The target is the bacterial tRNA threonylcarbamoyladenosine biosynthesis protein TsaE; the sequence used may be one domain of it.

Target sequence: MFKVSLSGADATRQFGYDLGSKLVPSDLVCLSGPLGAGKTTFAQGLAKALGIADPISSPTFVLMNEYEGKIPLLHLDAYRMEDFEWDELRDAGFEEFLGRTDAVRLIEWPEMVERYLPAPRFWVRLEIQDEERLASYEGE

Starting binder: MLRRVRIILAVPAKNVEEFERLLEEFEKDVEEFLKKFAEENGGGPYSLNIKVLLPMPKKKMYVIELNMLIPGDPAKVRRKVEELAEEIFGQ

The structures and binding outcomes below are all computed predictions; none was measured in an assay.

### Mutant 1: R6N, R78N, E86V

The binder bearing R6N, R78N and E86V is predicted to engage the target less tightly than the working design, here the starting binder, does. In the working design, R6 on the binder's first strand forms salt bridges with target E66 and E96, although target R100 is also close. N6 keeps only slight contact with M64, N65 and E66. R78, on the binder's second helix, forms a salt bridge with target D54, lies against N65 and Y67, and hydrogen-bonds through its side chain to the backbone of E66; N78 merely grazes N65. V86, on the same helix, settles against target F61. Losing two positive charges that face acidic residues probably matters most, but the edits are not separated. The working design is unchanged.

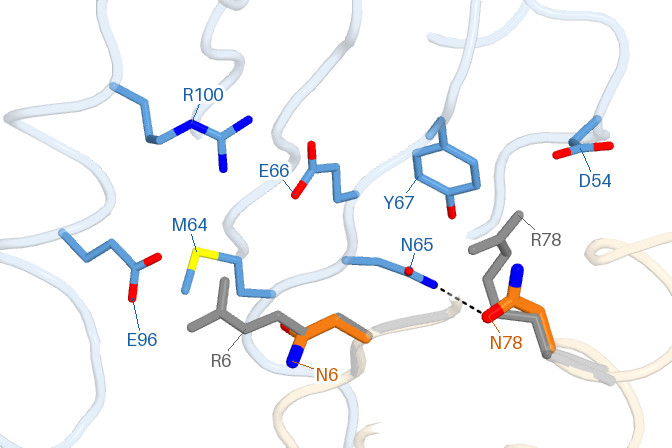
Close-up of R6N and R78N, with the old side chains in gray, the new ones in orange and target residues including D54, E66, Y67 and E96 in blue. Each close-up shows one of several predicted models, with close polar atoms joined by dashes; a bond that most other predictions lack is treated as absent in the text.

### Mutant 2: V63A, R78L, E82D

Binding to the target is what is examined for the V63A, R78L, E82D variant, and the predicted result is a large loss relative to the working design. V63, on the binder's third strand, covers target L63 and A92, whereas the smaller A63 reaches only A92. L78 gives up the salt bridge with D54 and the hydrogen bond to E66, and rests on P59 instead. D82 stays near P59 and hydrogen-bonds to the backbone of T60 and F61, but leaves V62 and N65. Binder R3 picks up a salt bridge with D54. An uncharged side chain at 78 cannot pair with D54, which may explain part of the loss. The working design stays as it was.

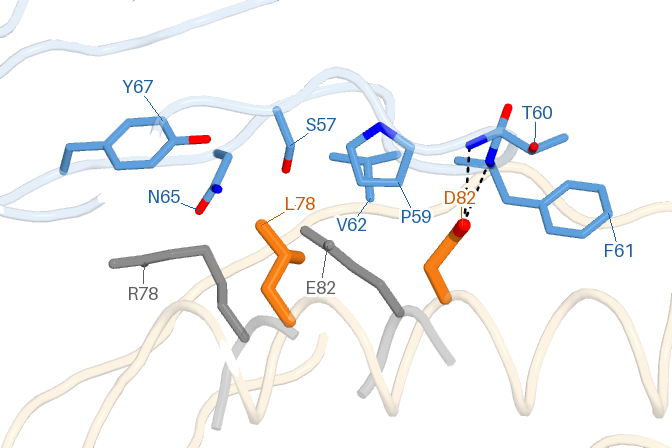
Close-up of R78L and E82D beside target P59, T60, F61, N65 and Y67.

### Mutant 3: A10P, L54I, A75I

It seems that A10P, L54I and A75I, when placed together in the working design, are highly unfavorable to predicted binding. A10 sits on the first strand and pairs backbone to backbone with target F61 while touching L63. P10 touches both residues but loses the pairing. I54, on the second strand, still lies against E88 and D91, and I75, on the second helix, still meets D54 and P55. Proline has no backbone N–H, so it suits a paired strand poorly; that is the likeliest reason, though not an isolated one. The edits are not carried forward.

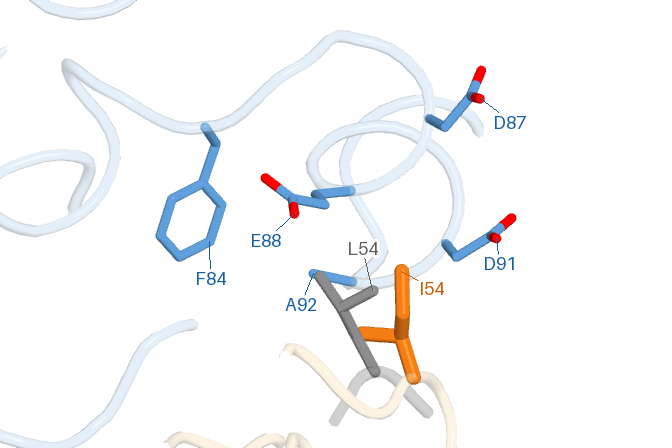
Close-up of L54I beside target E88, D91 and A92.

### Mutant 4: R3H, R4K, E82Y

The binder bearing R3H, R4K and E82Y is predicted to engage the target more tightly than the working design does. At the start of the first strand, R3 and R4 only brush target E68. H3 now hydrogen-bonds to E68, and K4 does so through its backbone. On the second helix, Y82 keeps the contacts of E82: P59, V62 and a hydrogen bond to N65. R6 also gains backbone pairing with E66. Tyrosine may suit position 82 because it offers a larger, aromatic surface to P59 and V62, but the credit cannot be divided among the three edits. All three are carried forward, and this becomes the working design.

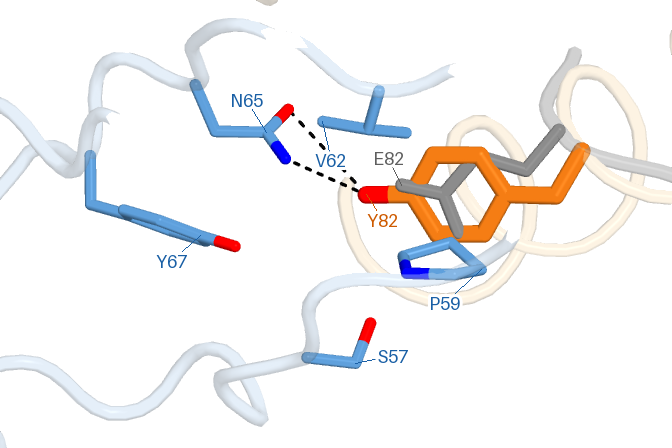
Close-up of E82Y beside target P59, V62, N65 and Y67.

### Mutant 5: L53F, E86A, G90N

Binding to the target is what is examined for the L53F, E86A, G90N variant, and the predicted result is a loss relative to the working design. L53, on the second strand, has slight contact with target D91 and A92; F53 lies more firmly against D91. On the second helix, A86 gains a contact with F61, while N90, in the loop after it, loses the light touch G90 had there. Elsewhere, V11 and P12 come away from F61, and L54 from E88. The contacts single out no cause, though the looser hold on F61 may contribute. The working design remains in place.

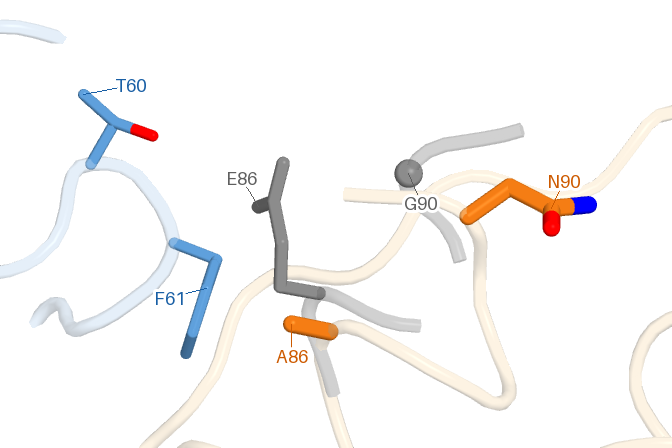
Close-up of E86A and G90N beside target T60 and F61.

### Mutant 6: I8M, E86D, F89Y

It seems that I8M, E86D and F89Y, when placed in the working design, are unfavorable to predicted binding. I8 lies in the first strand, paired through its backbone with target L63 and M64 and covering both with its side chain. M8 keeps the pairing but moves its side chain from L63 toward G93. On the second helix, D86 still only skims F61, and Y89 holds the F61 contact that F89 had. V11 loses F61, and R78 no longer rests against D54. Most direct contacts survive, so they explain the loss only in part. The working design does not change.

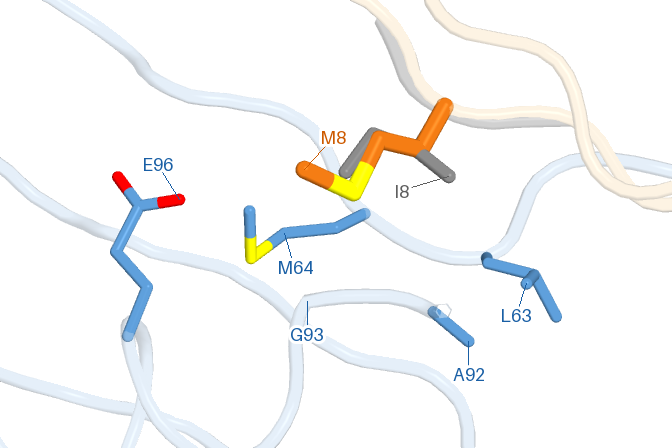
Close-up of I8M beside target L63, M64, A92 and G93.

### Mutant 7: K4Q, L9K, P12A

The binder bearing K4Q, L9K and P12A is predicted to engage the target less tightly than the working design does. All three positions are on the first strand. Q4 keeps the backbone hydrogen bond to target E68. L9 covers F61 and V62; K9 stays on V62 and hydrogen-bonds to the backbone of T60, but leaves F61. P12 also rests on F61, and A12 does not reach it. A charged lysine is probably a poor replacement for leucine beside nonpolar F61 and V62. The working design is kept.

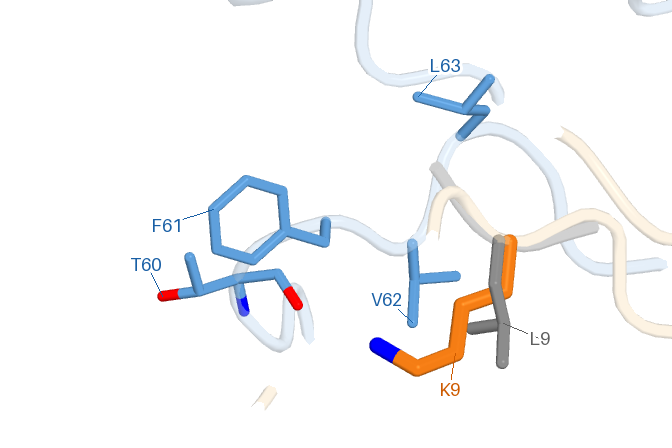
Close-up of L9K beside target T60, F61 and V62.

### Mutant 8: A75S, Y82E, E86L

Binding to the target is what is examined for the A75S, Y82E, E86L variant, and the predicted result is a loss relative to the working design. All three positions lie on the second helix. A75 makes a backbone hydrogen bond to target D54 and touches P55; S75 merely rests against D54. E82, the starting residue, still meets P59 and V62 but lacks tyrosine's hydrogen bond to N65. L86 skims T60 and F61 just as E86 does. The loss of tyrosine's aromatic surface may contribute, alongside the change at 75. None of the edits is retained.

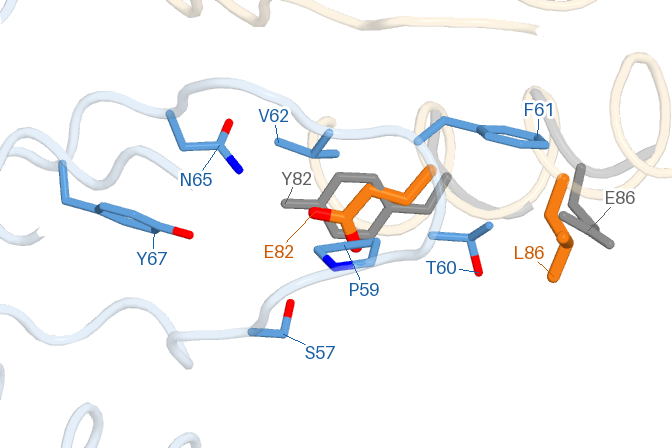
Close-up of Y82E and E86L beside target P59, T60, F61, V62 and N65.

### Mutant 9: V11I, V63E, A85M

It seems that V11I, V63E and A85M, when placed in the working design, are strongly unfavorable to predicted binding. On the first strand, V11 sits against target F61, a contact I11 does not keep. On the third strand, E63 stays beside L63 and A92, where V63 was. M85, on the second helix, gains contact with F61, but L9 and F89 both lose theirs. Placing a negative charge against nonpolar L63 and A92 is a probable cause. The working design stands.

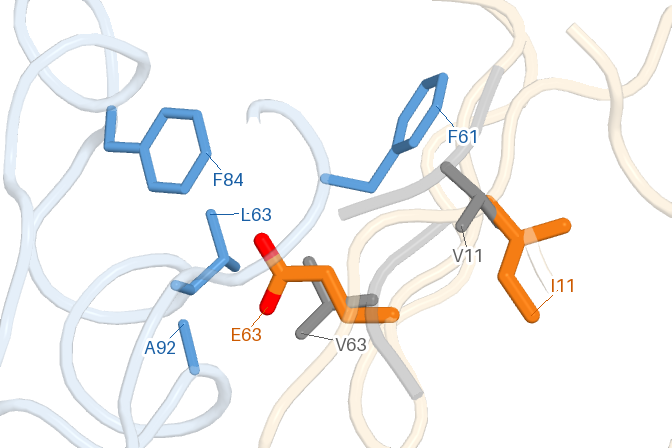
Close-up of V63E and V11I beside target F61, L63 and A92.

### Mutant 10: I8F, L9A, F89L

The binder bearing I8F, L9A and F89L is predicted to engage the target less tightly than the working design does. On the first strand, F8 keeps the backbone pairing with target L63 and M64, while its side chain spreads over M64, A92 and G93. Next to it, A9 only grazes F61, V62 and L63. On the second helix, L89 loses the F61 contact of F89, and V11 and P12 also drop away from F61. Less nonpolar surface around F61 is the likely reason. The working design carries on unaltered.

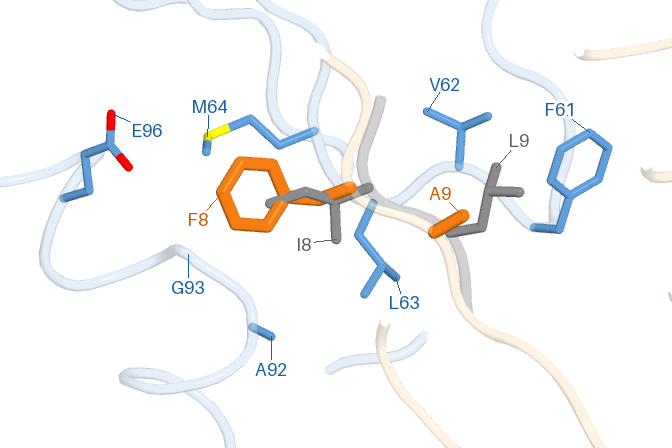
Close-up of I8F and L9A beside target F61, V62, M64, A92 and G93.

### Mutant 11: R6Y, K59L, P74N

Binding to the target is what is examined for the R6Y, K59L, P74N variant, and the predicted result is a loss relative to the working design. Y6 lies against target M64 and E66 and keeps the strand pairing with E66, but the salt bridges with E66 and E96 are gone. In the loop after the second strand, K59 forms a salt bridge with E88 and hydrogen-bonds to the backbone of D83; L59 only brushes F84. N74, at the start of the second helix, gains a hydrogen bond to E68. Removing two positive charges from an acidic surface plausibly outweighs that gain. The working design is retained.

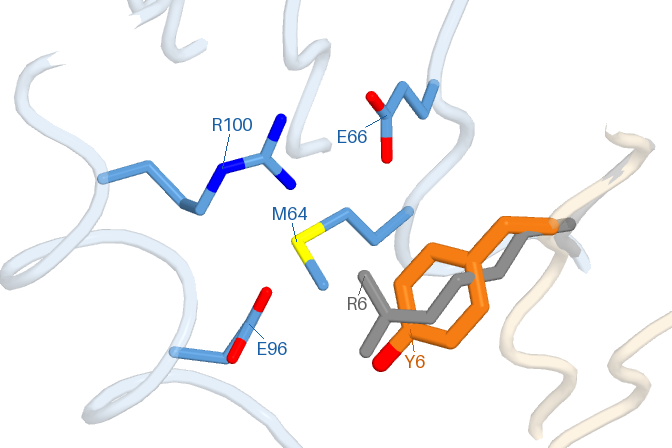
Close-up of R6Y beside target M64, E66, E96 and R100.

### Mutant 12: A10L, V11L, Y82E

It seems that A10L, V11L and Y82E, when placed in the working design, are together inconsequential for predicted binding. L10 keeps the backbone pairing with target F61, stays on L63, and adds contacts with R80 and F84 plus a backbone hydrogen bond to R80. L11 holds F61 as V11 does. E82 keeps P59 and V62 but again loses the hydrogen bond to N65. The larger nonpolar side chain at 10 may offset what is lost at 82, but this mutant cannot show it. The working design remains the same.

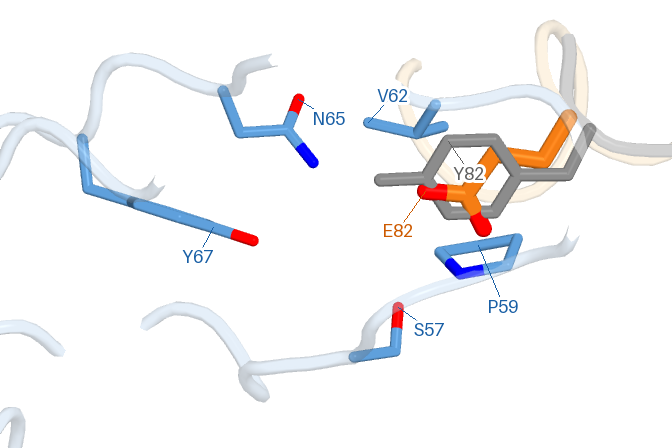
Close-up of Y82E beside target P59, V62 and N65.

### Mutant 13: R6Q, M61G, G90D

The binder bearing R6Q, M61G and G90D is predicted to engage the target far less tightly than the working design does. Q6 loses both salt bridges and the backbone pairing with target E66, leaving light contact with M64, N65 and E66. M61, on the third strand, lies against F84; G61, with no side chain, makes no lasting contact. D90 gains F61. Nearby, K4 loses its backbone hydrogen bond to E68. The missing charge at 6 and missing nonpolar bulk at 61 are both plausible causes. The working design is not replaced.

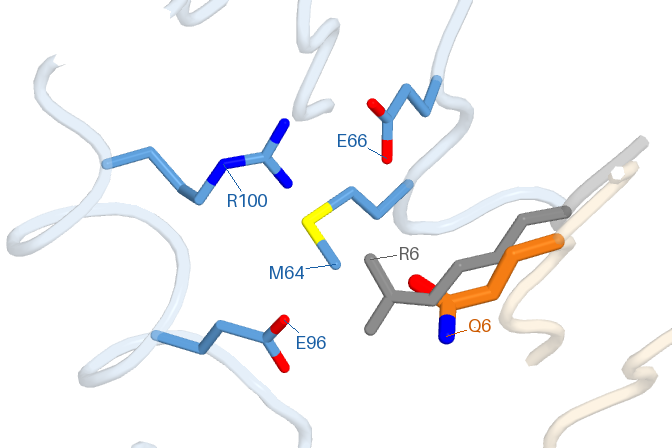
Close-up of R6Q beside target M64, E66, E96 and R100.

### Mutant 14: V63D, R78K, G90F

Binding to the target is what is examined for the V63D, R78K, G90F variant, and the predicted result is a large loss relative to the working design. D63 forms a salt bridge with target R80 but abandons L63 and A92. K78 keeps its side-chain hydrogen bonds to N65 and the backbone of E66, yet loses the salt bridge with D54 and the contact with Y67. F90 gains F61, while V11 and P12 lose it. An acid is probably ill suited to the nonpolar patch that V63 covers, even with a new salt bridge. The working design holds its place.

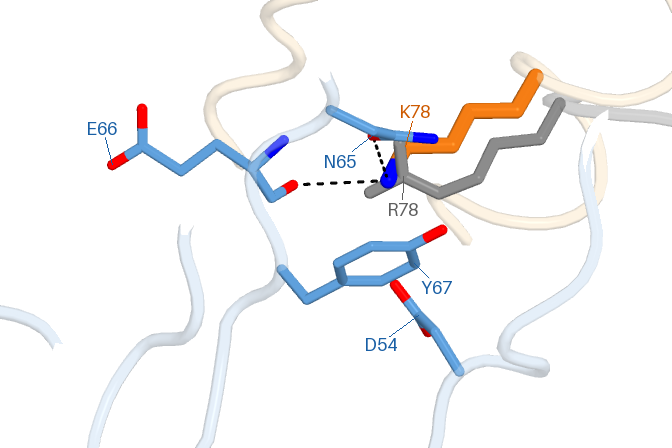
Close-up of R78K beside target D54, N65, E66 and Y67.

### Mutant 15: L54W, R78L, Y82H

It seems that L54W, R78L and Y82H, when placed in the working design, are highly unfavorable to predicted binding. W54 lies against target E88 and D91 as L54 does, and H82 keeps P59, V62 and the hydrogen bond to N65. The clear change is at 78, where leucine retains only Y67 and gives up D54, N65 and E66. The loss of arginine's charge and hydrogen bonding is the best-supported explanation, though the other two edits may also contribute. The working design is left alone.

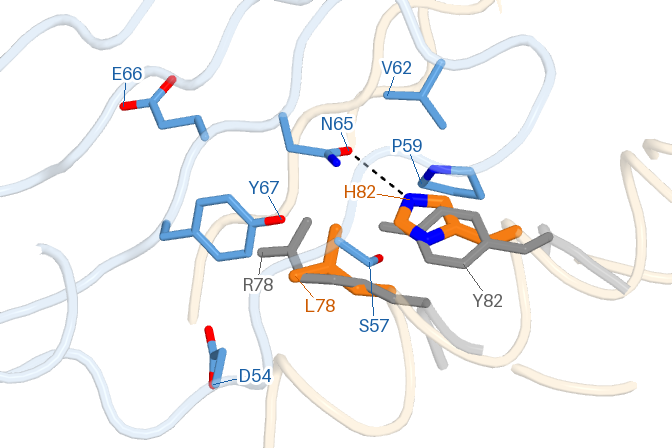
Close-up of Y82H and R78L beside target D54, P59, V62, N65 and Y67.

### Mutant 16: R6K, L9W, V11I

The binder bearing R6K, L9W and V11I is predicted to engage the target less tightly than the working design does. K6 keeps the backbone pairing with target E66 and the salt bridge with E96, but not the one with E66. W9 still covers F61 and V62, whereas I11 loses F61, as does F89 on the second helix. Keeping a positive charge at 6 is evidently not enough to rescue this combination; the weaker hold on F61 may be part of the reason. The working design persists.

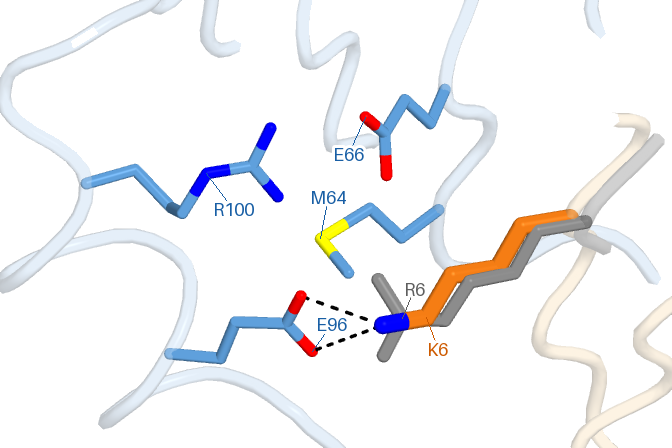
Close-up of R6K beside target M64, E66, E96 and R100.

### Mutant 17: L9G, V11D, A85V

Binding to the target is what is examined for the L9G, V11D, A85V variant, and the predicted result is a loss relative to the working design. The binder also shifts on the target, so contacts cannot be compared one for one. G9 only grazes target R80, and D11 has no lasting contact; V85 gains F61. The backbone pairing of R6 moves from E66 to L63, and H3 and K4 lose their hydrogen bonds to E68. Removing nonpolar side chains from the first strand may loosen its placement. The working design is still the one to beat.

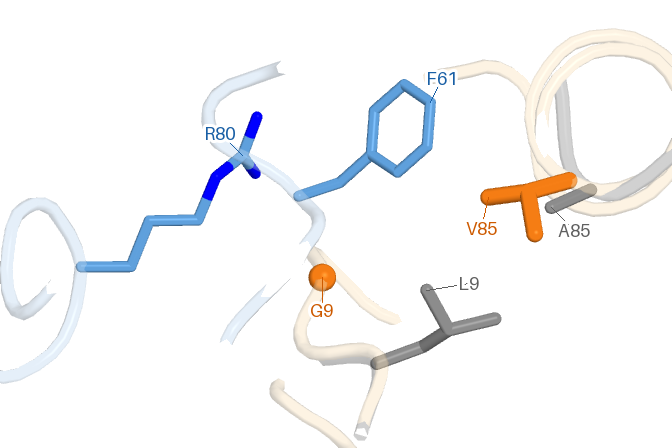
Close-up of L9G and A85V beside target F61 and R80, with the old binder laid onto the new pose.

### Mutant 18: A10L, S47T, K59R

It seems that A10L, S47T and K59R, when placed in the working design, are favorable to predicted binding. L10 keeps the backbone pairing with target F61 and the contact with L63, then adds R80 and F84, with a backbone hydrogen bond to R80. R59 keeps the salt bridge with E88 and the hydrogen bond to the backbone of D83, and also covers F84. Position 47, on the second strand, has no lasting target contact before or after. More side-chain surface against F84 is a likely source of the gain, though L10 and R59 cannot be ranked. All three edits are carried forward into a new working design.

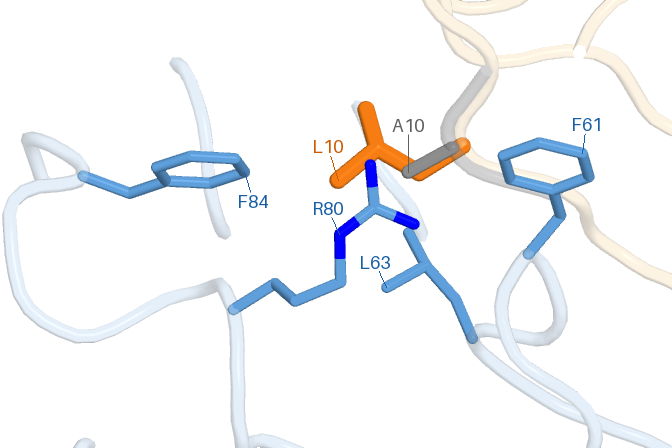
Close-up of A10L beside target F61, L63, R80 and F84.

### Mutant 19: V11L, K58E, K76E

The binder bearing V11L, K58E and K76E is predicted to engage the target as tightly as the working design does. L11 keeps the contact with target F61. E58, in the loop after the second strand, comes near E88, which carries the same charge, without a visible penalty overall. Position 76, on the second helix, has no lasting target contact with either residue. Valine and leucine are both nonpolar, which fits the similar result. The working design is unchanged.

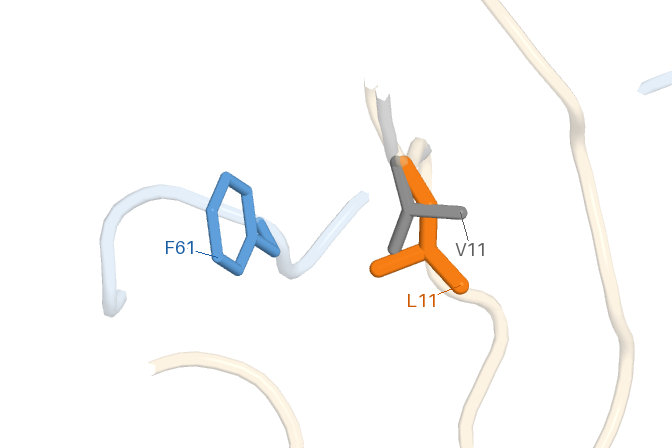
Close-up of V11L beside target F61.

### The overall best design

The best design is the one formed by mutant 18, which carries R3H, R4K, A10L, S47T, K59R and E82Y. It is predicted to bind better than the starting binder.

Final binder: MLHKVRIILLVPAKNVEEFERLLEEFEKDVEEFLKKFAEENGGGPYTLNIKVLLPMPKRKMYVIELNMLIPGDPAKVRRKVYELAEEIFGQ

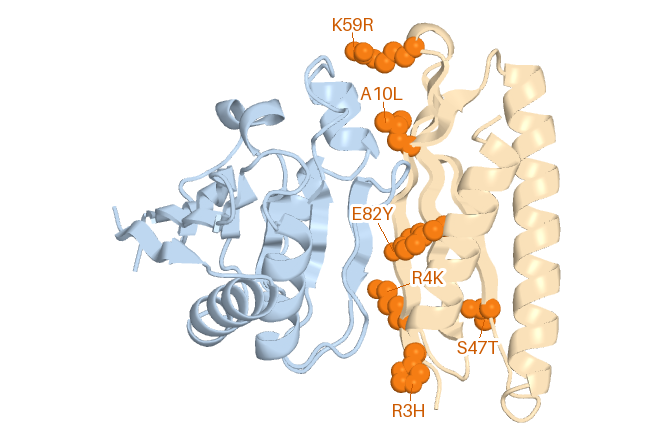
The whole final complex, with the target in pale blue, the binder in pale orange and the side chains that differ from the start shown as orange spheres.

### What this target wants from a binder

The predictions favor positive side chains facing the target's acidic residues. Arginine is the best-supported choice at 6, near E66 and E96, and at 78, near D54: asparagine, glutamine, tyrosine and lysine at 6, and asparagine, leucine and lysine at 78, all appear in weaker mutants. At 59, arginine belongs to a gain and leucine to a loss. These edits always came with others, so the size of each effect is unknown.

The first strand needs its backbone pairing and a nonpolar face. Leucine at 10 appears in a gain and in a parity result, while proline there accompanies a large loss. Leucine at 9 is favored over lysine, alanine, tryptophan or glycine. At 11, valine and leucine seem interchangeable, whereas isoleucine and aspartate occur only in weaker mutants. Isoleucine at 8, proline at 12 and phenylalanine at 89 are also best kept, on thinner evidence.

Valine at 63 suits the patch formed by L63 and A92; alanine, glutamate and aspartate there all accompany large losses, so acids and lost bulk are both best avoided. Methionine at 61 is worth keeping against F84. Tyrosine at 82 is favored, more tentatively, over glutamate or histidine. Changes at 86 and 90 never accompany a gain, even when they add contact with F61, so an extra contact alone is a poor guide.